Mutations in a nanobody designed against a molybdopterin synthase sulfur carrier subunit

The starting design was a 123-residue nanobody that sat across strands, loops and a helical patch of its target, the molybdopterin synthase sulfur carrier subunit of Thalassotalea agarivorans. All structures and binding effects described here, however plausible, were computed rather than measured.

Target sequence: MVTIRFFAALKEQLDCSSLTIDKTDISDIAALKAHLVDVNPHWKEALLNNALLASVNHQMVNEQCAIKQGDEVAFFPPVTGG

Starting design: QVQLVESGGGLVQAGGSLRLSCAASESLSNFIYIGWFRQAPGPEREFVATILMRSGRTYYRNSVKGRFTISRDNAKNTVYLQMNNMKPEDTAVYYCAALKRASSPGSPSRYYWGQGTQVTVSS

The predicted pose of the binder on its target:
Amino acid sequence: MVTIRFFAALKEQLDCSSLTIDKTDISDIAALKAHLVDVNPHWKEALLNNALLASVNHQMVNEQCAIKQGDEVAFFPPVTGG
Amino acid sequence: QVQLVESGGGLVQAGGSLRLSCAASESLSNFIYIGWFRQAPGPEREFVATILMRSGRTYYRNSVKGRFTISRDNAKNTVYLQMNNMKPEDTAVYYCAALKRASSPGSPSRYYWGQGTQVTVSS
């Protein structure tokens, strides 16, 4: 199980502060975003924004960062220009 | 436990219409959204339509826009998919899916899926 949190304006844009997924074959942040868009296509613009920031277990990461069962992933809206 | 029950599937001729129903076991206000997905023979389930419960805003797959309409009846805890001018490529098992709103700040939102209803469009 992976827990996902959405912060700041992103939380309001999606009308969702957190959710869980049980899918076991999601390897990294990029794959997680793709999965979320597959199930929530109306989130596509927000989640596929190039400036979206991510963390894993409170540490900021890039899209190649691996994720594993029990991880907490957080997404933050773009800081500037974004 | 949330239950989503689809009904209204069946056989229809090309150009015909069907209305699918998704009955939820609790108030629709408990959900962030409820929507429809479909799976034809082949590997992938595809998005069809969704309706956001707070705003009432709707979203559609491009290939069904103008032919399909998603709507709701809050009194009956039911979401509908009206499918008009149906085509053979609309043939699929149609699934209702919902994202349930968290009831407390520490609880995550959860996905729920129905068991599916077969829709077959003959040419």

Numbering runs sequentially along each chain, without an antibody scheme. In the binder's CDR3 loop, Pro108 and Ser109 lay along the target strand from Ser18 to Thr20, Tyr111 reached target Leu19, Val39 and Asn40, and Leu99 met target Trp43. Binder Ile32, Arg54 and Arg101 gathered around target Asp15. Binder Tyr33, Leu52 and Tyr59 surrounded target His42, while the framework residues Phe37 and Phe47 rested against target Val39 and Pro41.

The first design combined Y59I and Y111H. Tyr59 had lain against target His42, and Tyr111 had touched target Leu19 and Val39 while hydrogen bonding to Asn40. The result was a large predicted loss. No reliable binding pose emerged, so the new contacts were unknown and neither mutation could be singled out.

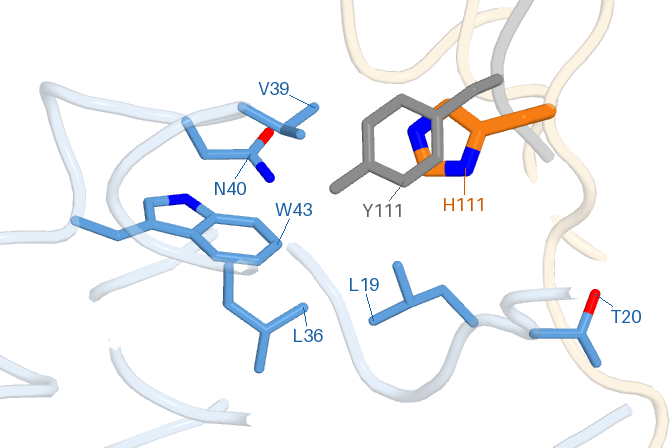
Y111H near target Leu19, Val39 and Asn40, with the old side chain in gray, the new one in orange and target residues in blue. Only one of the repeated predictions is pictured each time, with dashes for its possible hydrogen bonds; some don't hold up in repeat predictions, and the text doesn't count them.

Y33F and Y111V replaced the tyrosines that hydrogen bonded to target Asn40, of which Tyr33 also bonded to the backbone of target Val39. A large predicted loss followed, and the binder could not be placed with confidence. Neither new side chain can form a hydrogen bond, so removing both polar groups together may have been costly.

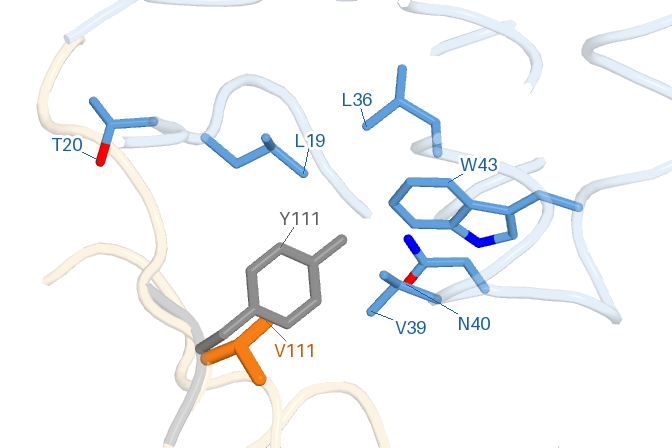
Y111V, laid onto the parent's pose, near target Leu19, Val39 and Asn40.

Y33G removed the side chain beside target Val39, Asn40 and His42, while S109H changed a serine bonded to the backbone of target Ser18 and Thr20. This design showed a predicted loss. Its pose was uncertain, although a gap at position 33 or crowding beside the strand would be plausible causes.

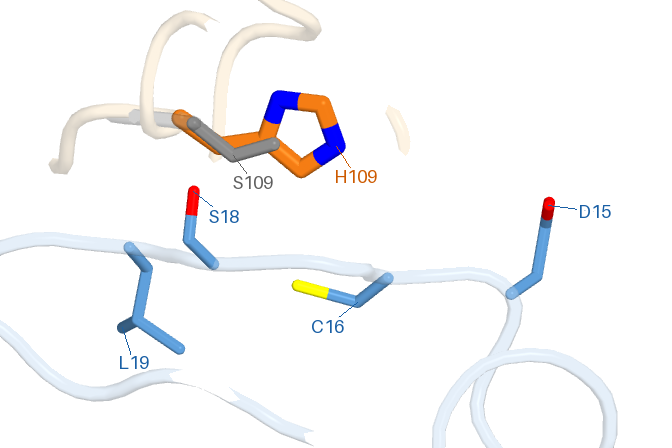
S109H beside target Cys16, Ser18 and Leu19.

I32L altered the residue resting on target Asp15 and Cys16, and R110A shortened one that only grazed target Thr20. The pair gave a predicted loss. Leucine differs from isoleucine only in branching, but without a dependable pose, that change could not be weighed against the removal of a charge.

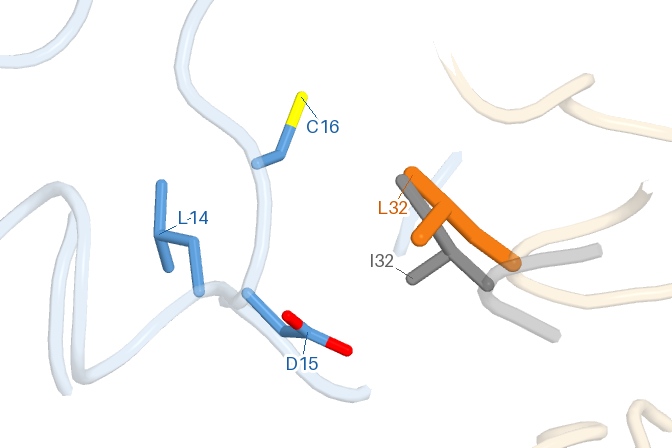
I32L beside target Leu14, Asp15 and Cys16.

L52G and Y111F changed a leucine touching target His42 and the tyrosine bonded to target Asn40. The predicted loss was large, and the new contacts were unresolved. Glycine offers no side chain for packing and may loosen a loop, though the missing hydroxyl at position 111 could also have contributed.

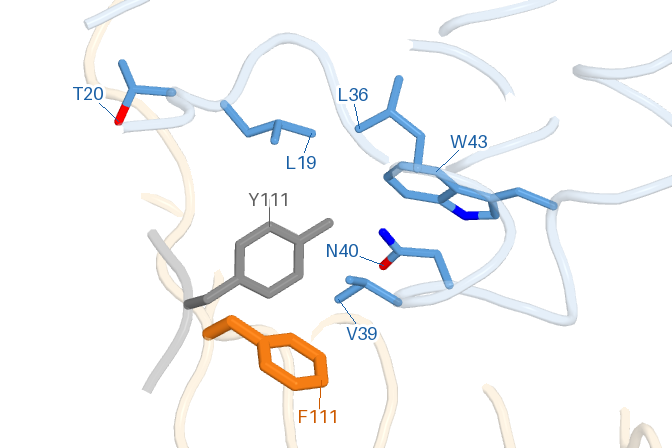
Y111F among target Leu19, Val39, Asn40 and Trp43.

The next design carried I32H, at the contact with target Asp15 and Cys16, and S107N, at a serine that brushed target Ser18. It produced a predicted loss. Histidine may have fitted poorly against the target loop, but there was no trustworthy pose to confirm this.

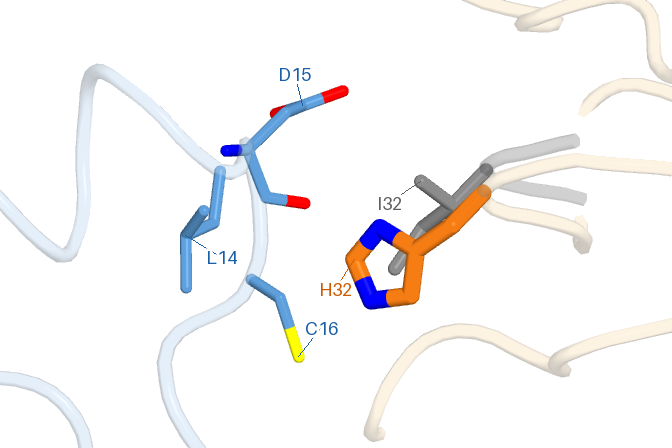
I32H beside target Leu14, Asp15 and Cys16.

I32F and R54H both faced target Asp15, which Ile32 had touched and Arg54 had held in a salt bridge. Together they brought a large predicted loss and left the pose in doubt. Histidine is shorter than arginine and mostly uncharged, so it probably could not sustain the salt bridge, and phenylalanine added bulk nearby.

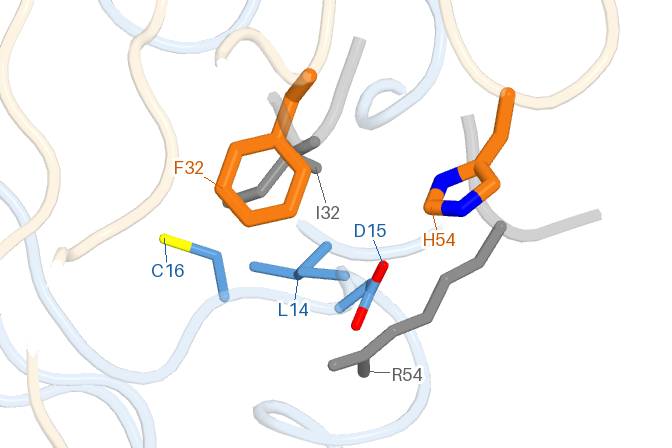
I32F and R54H around target Leu14, Asp15 and Cys16.

Y33H was paired with R110N, still on the starting design. Tyr33 had bonded to target Val39 and Asn40 and touched His42, whereas Arg110 scarcely reached target Thr20. The outcome was a predicted gain, and this design became the parent sequence. His33 kept the Asn40 bond and His42 contact but gave up the Val39 bond, and Asn110 remained peripheral. A smaller polar ring may have suited the site, although the contacts did not explain the gain.

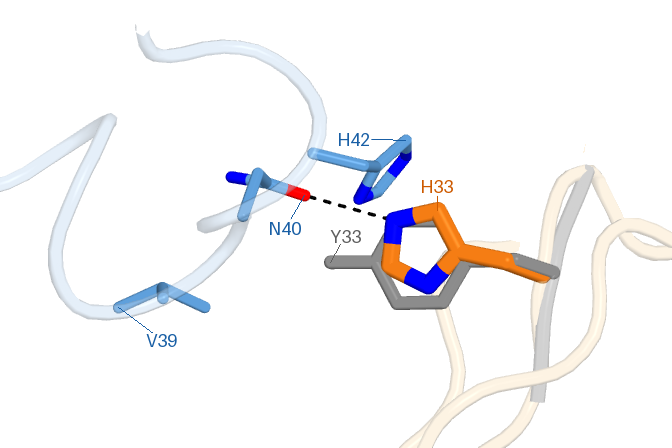
Y33H beside target Val39, Asn40 and His42.

Y59E and Y111K put charges where tyrosines had met target His42 and target Leu19, Val39 and Asn40, respectively. Against the new parent sequence, this was a large predicted loss. No pose was reliable, but burying lysine beside nonpolar side chains would be expected to be unfavorable.

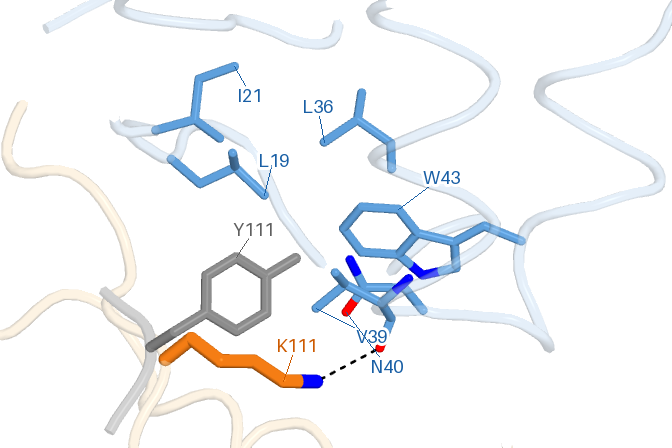
Y111K among target Leu19, Leu36, Val39 and Asn40.

Y59I and Y111D replaced the same tyrosines, with the same target partners, by a branched hydrocarbon and a short acid. Again there was a large predicted loss with no settled pose. Aspartate is costly to strip of water and may have suited the hydrophobic patch poorly, though the ring at position 59 was also gone.

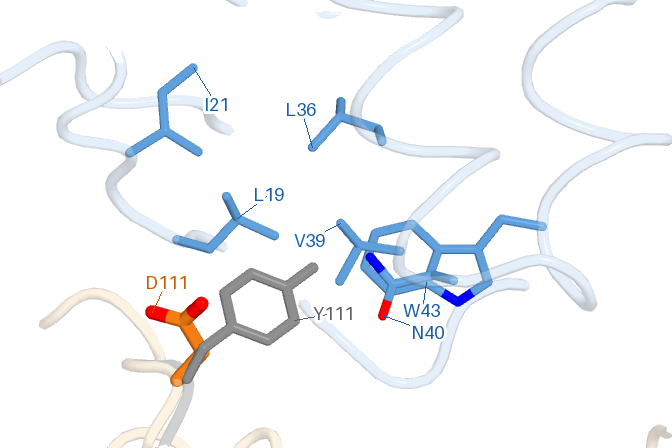
Y111D among target Leu19, Leu36, Val39 and Asn40.

Y59F removed the hydroxyl from the ring against target His42, and S109R enlarged a serine that, in this parent sequence, paired its backbone with target Ser18. The design showed a large predicted loss and could not be positioned reliably. Crowding of the strand by arginine was a reasonable explanation, although a role for the Tyr59 hydroxyl was not excluded.

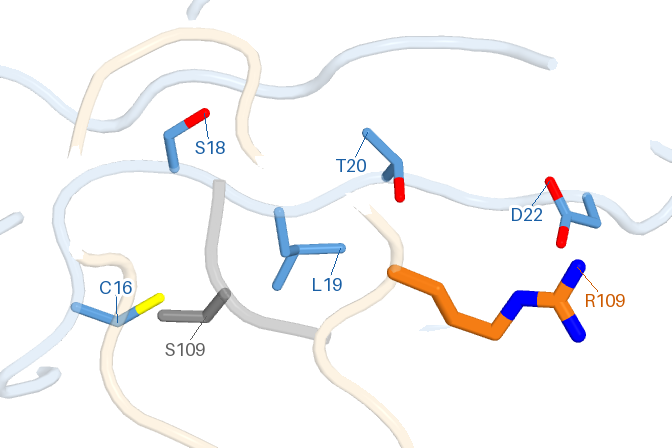
S109R, laid onto the parent's pose, near target Ser18, Leu19 and Thr20.

S109L and Y111W enlarged both the serine at target Ser18 and the tyrosine spanning target Leu19, Val39 and Asn40. A large predicted loss resulted. The contacts were uncertain, but the neighboring side chains may have been too big for CDR3 to lie against the target.

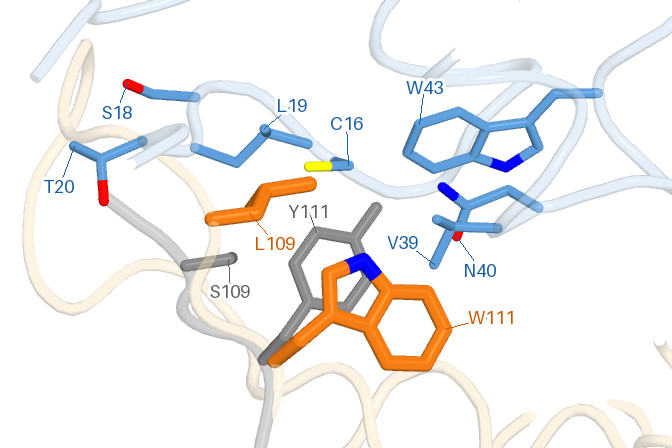
Y111W and S109L, laid onto the parent's pose, near target Ser18, Leu19, Val39 and Asn40.

R54K exchanged a salt-bridge partner of target Asp15, and P108T replaced the proline lying along target Ser18, Leu19 and Thr20. This gave a predicted gain, and both mutations entered the parent sequence. Lys54 kept the salt bridge, and Thr108 hydrogen bonded to target Thr20. Nearby, the backbone of binder Ser107 bonded to target Ser18, while Ser109 touched target Leu19 and recovered its backbone bond with Thr20. Closer pairing with the strand probably helped, though neither mutation was tested alone.

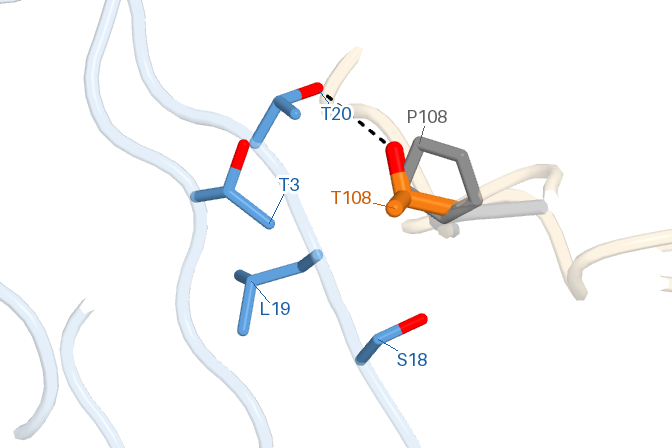
P108T beside target Thr3, Ser18, Leu19 and Thr20.

T108H changed the threonine that touched target Ser18 and Leu19 and bonded to Thr20, while N110R restored arginine at a position just within reach of target Thr20. A further predicted gain made this the parent sequence. His108 spread across target Thr3, Ser18, Leu19 and Thr20 and bonded to Ser18, whose bond with binder Ser107 disappeared. Arg110 only skimmed target Thr20 and Asp22. The ring's broader coverage may have helped, as may the restored positive charge near that aspartate.

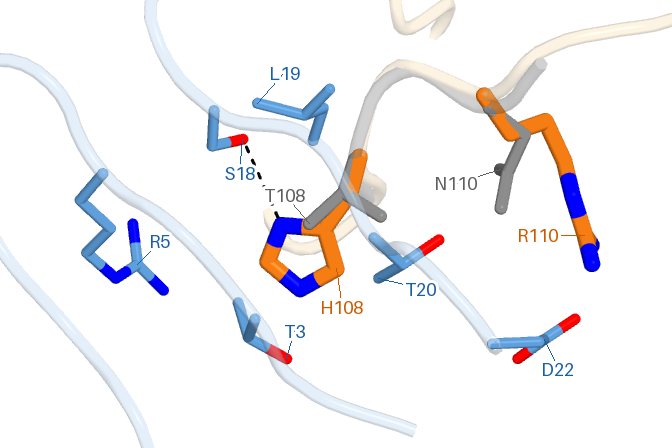
T108H and N110R near target Thr3, Ser18, Thr20 and Asp22.

I32N and S109T changed the isoleucine against target Asp15 and Cys16 and the serine paired with target Ser18 and Thr20. The predicted loss was large. Asn32 bonded to the backbone of target Leu14 and Asp15. Thr109 preserved the backbone pairing but lacked serine's additional bond to the Ser18 backbone, and binder His108 lost contact with target Leu19. Threonine's extra methyl group may have disturbed the fit along the strand.

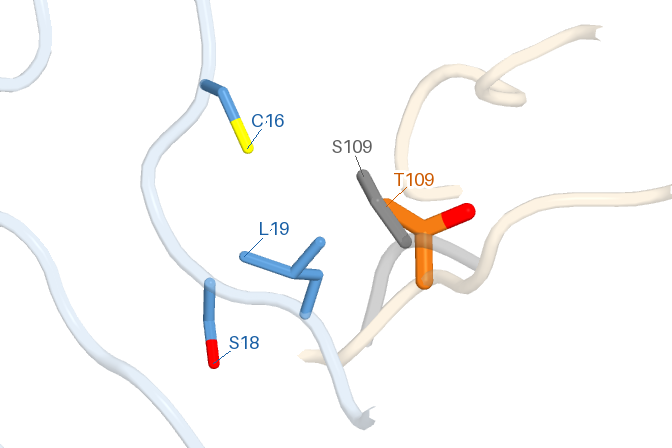
S109T beside target Cys16, Ser18 and Leu19.

S109T was next combined with Y111I, changing the same strand-paired serine and the tyrosine at target Leu19, Val39 and Asn40. This too gave a large predicted loss. Thr109 again lacked the additional bond to target Ser18, and Ile111 reached only target Val39. Binder Ile32 and His108 also lost their contacts with target Asp15 and Leu19, respectively, suggesting a wider disturbance.

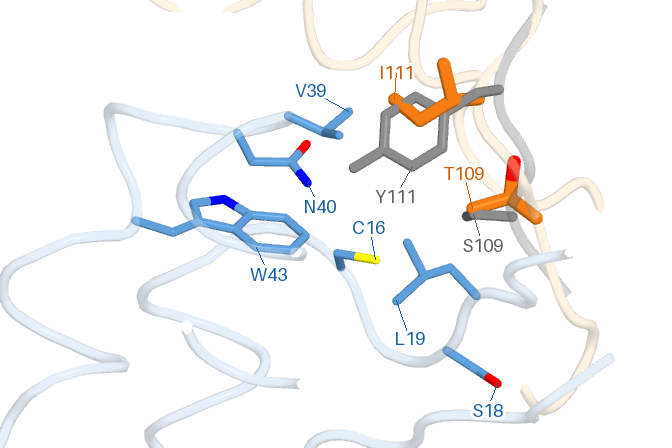
S109T and Y111I near target Ser18, Leu19, Val39 and Asn40.

I32N and Y111I were then made together, replacing the residues at target Asp15 and Cys16 and at target Leu19, Val39 and Asn40. Predicted binding was essentially unchanged, and the parent sequence was retained. Asn32 bonded to the backbone of target Leu14 and Asp15, Ile111 touched only target Val39, and binder His33 gained packing against target Asn40. Since each mutation had accompanied a large predicted loss when paired with S109T, threonine was the likeliest cause of those results. The new contacts here may, however, have offset a cost of losing Tyr111.

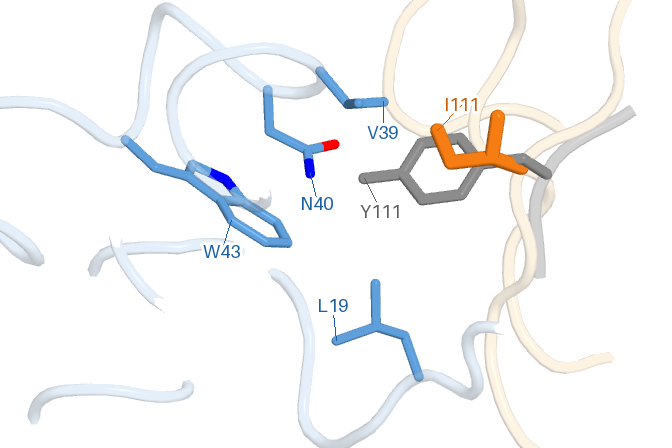
Y111I among target Leu19, Val39, Asn40 and Trp43.

R101K and H108E replaced an arginine salt-bridged to target Asp15 and the histidine covering target Thr3 and Ser18 through Thr20. They led to a large predicted loss. Lys101 made no lasting contact, and binder Ile32 no longer touched target Asp15. Glu108 kept the packing and formed a salt bridge with target Arg5, but the bond to target Ser18 passed to the backbone of binder Ser107. The new salt bridge apparently did not compensate for what was given up.

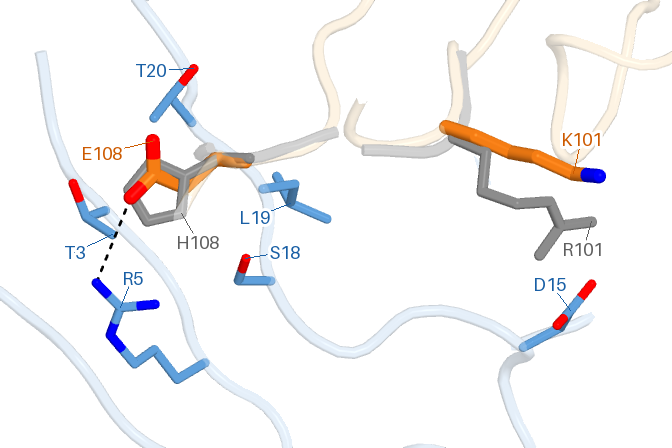
H108E and R101K near target Arg5, Asp15, Ser18 and Thr20.

The best design overall was the one produced by T108H and N110R. It differed from the start by Y33H, R54K and P108H, with position 110 back at arginine, and it showed a large predicted gain over the starting design, with a confidently modelled interface.

Final design: QVQLVESGGGLVQAGGSLRLSCAASESLSNFIHIGWFRQAPGPEREFVATILMKSGRTYYRNSVKGRFTISRDNAKNTVYLQMNNMKPEDTAVYYCAALKRASSPGSHSRYYWGQGTQVTVSS

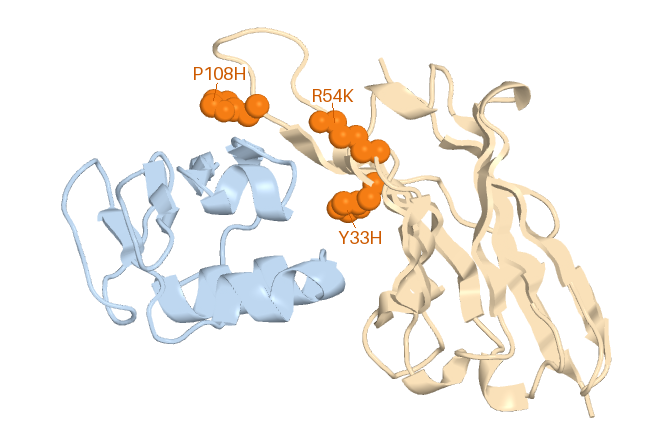
The final complex, with the target in pale blue, the binder in pale orange and the side chains of Y33H, R54K and P108H as orange spheres.

The predictions favored a binder whose CDR3 paired closely with the target strand from Ser18 to Thr20, with a small serine at position 109 and a polar ring, histidine, at 108. They favored positive charges at target Asp15, supplied by lysine or arginine at binder position 54 and by arginine at 101, with isoleucine alongside at 32. On the target's helical patch, the preferred design used His33 to bond to the adjoining target Asn40 and kept hydrophobic or aromatic packing from binder Phe37, Phe47, Leu52, Tyr59, Leu99 and Tyr111, although positions 37, 47 and 99 were never varied. Isoleucine at 111 was tolerated together with asparagine at 32, so the tyrosine was not indispensable.

Because mutations always came in pairs, the cautions are inferences. The predictions argued against enlarging Ser109, even to threonine, placing a charge at 111, replacing Tyr59 or Arg101, weakening the positive charge at 54, or cutting positions 33 or 52 back to glycine.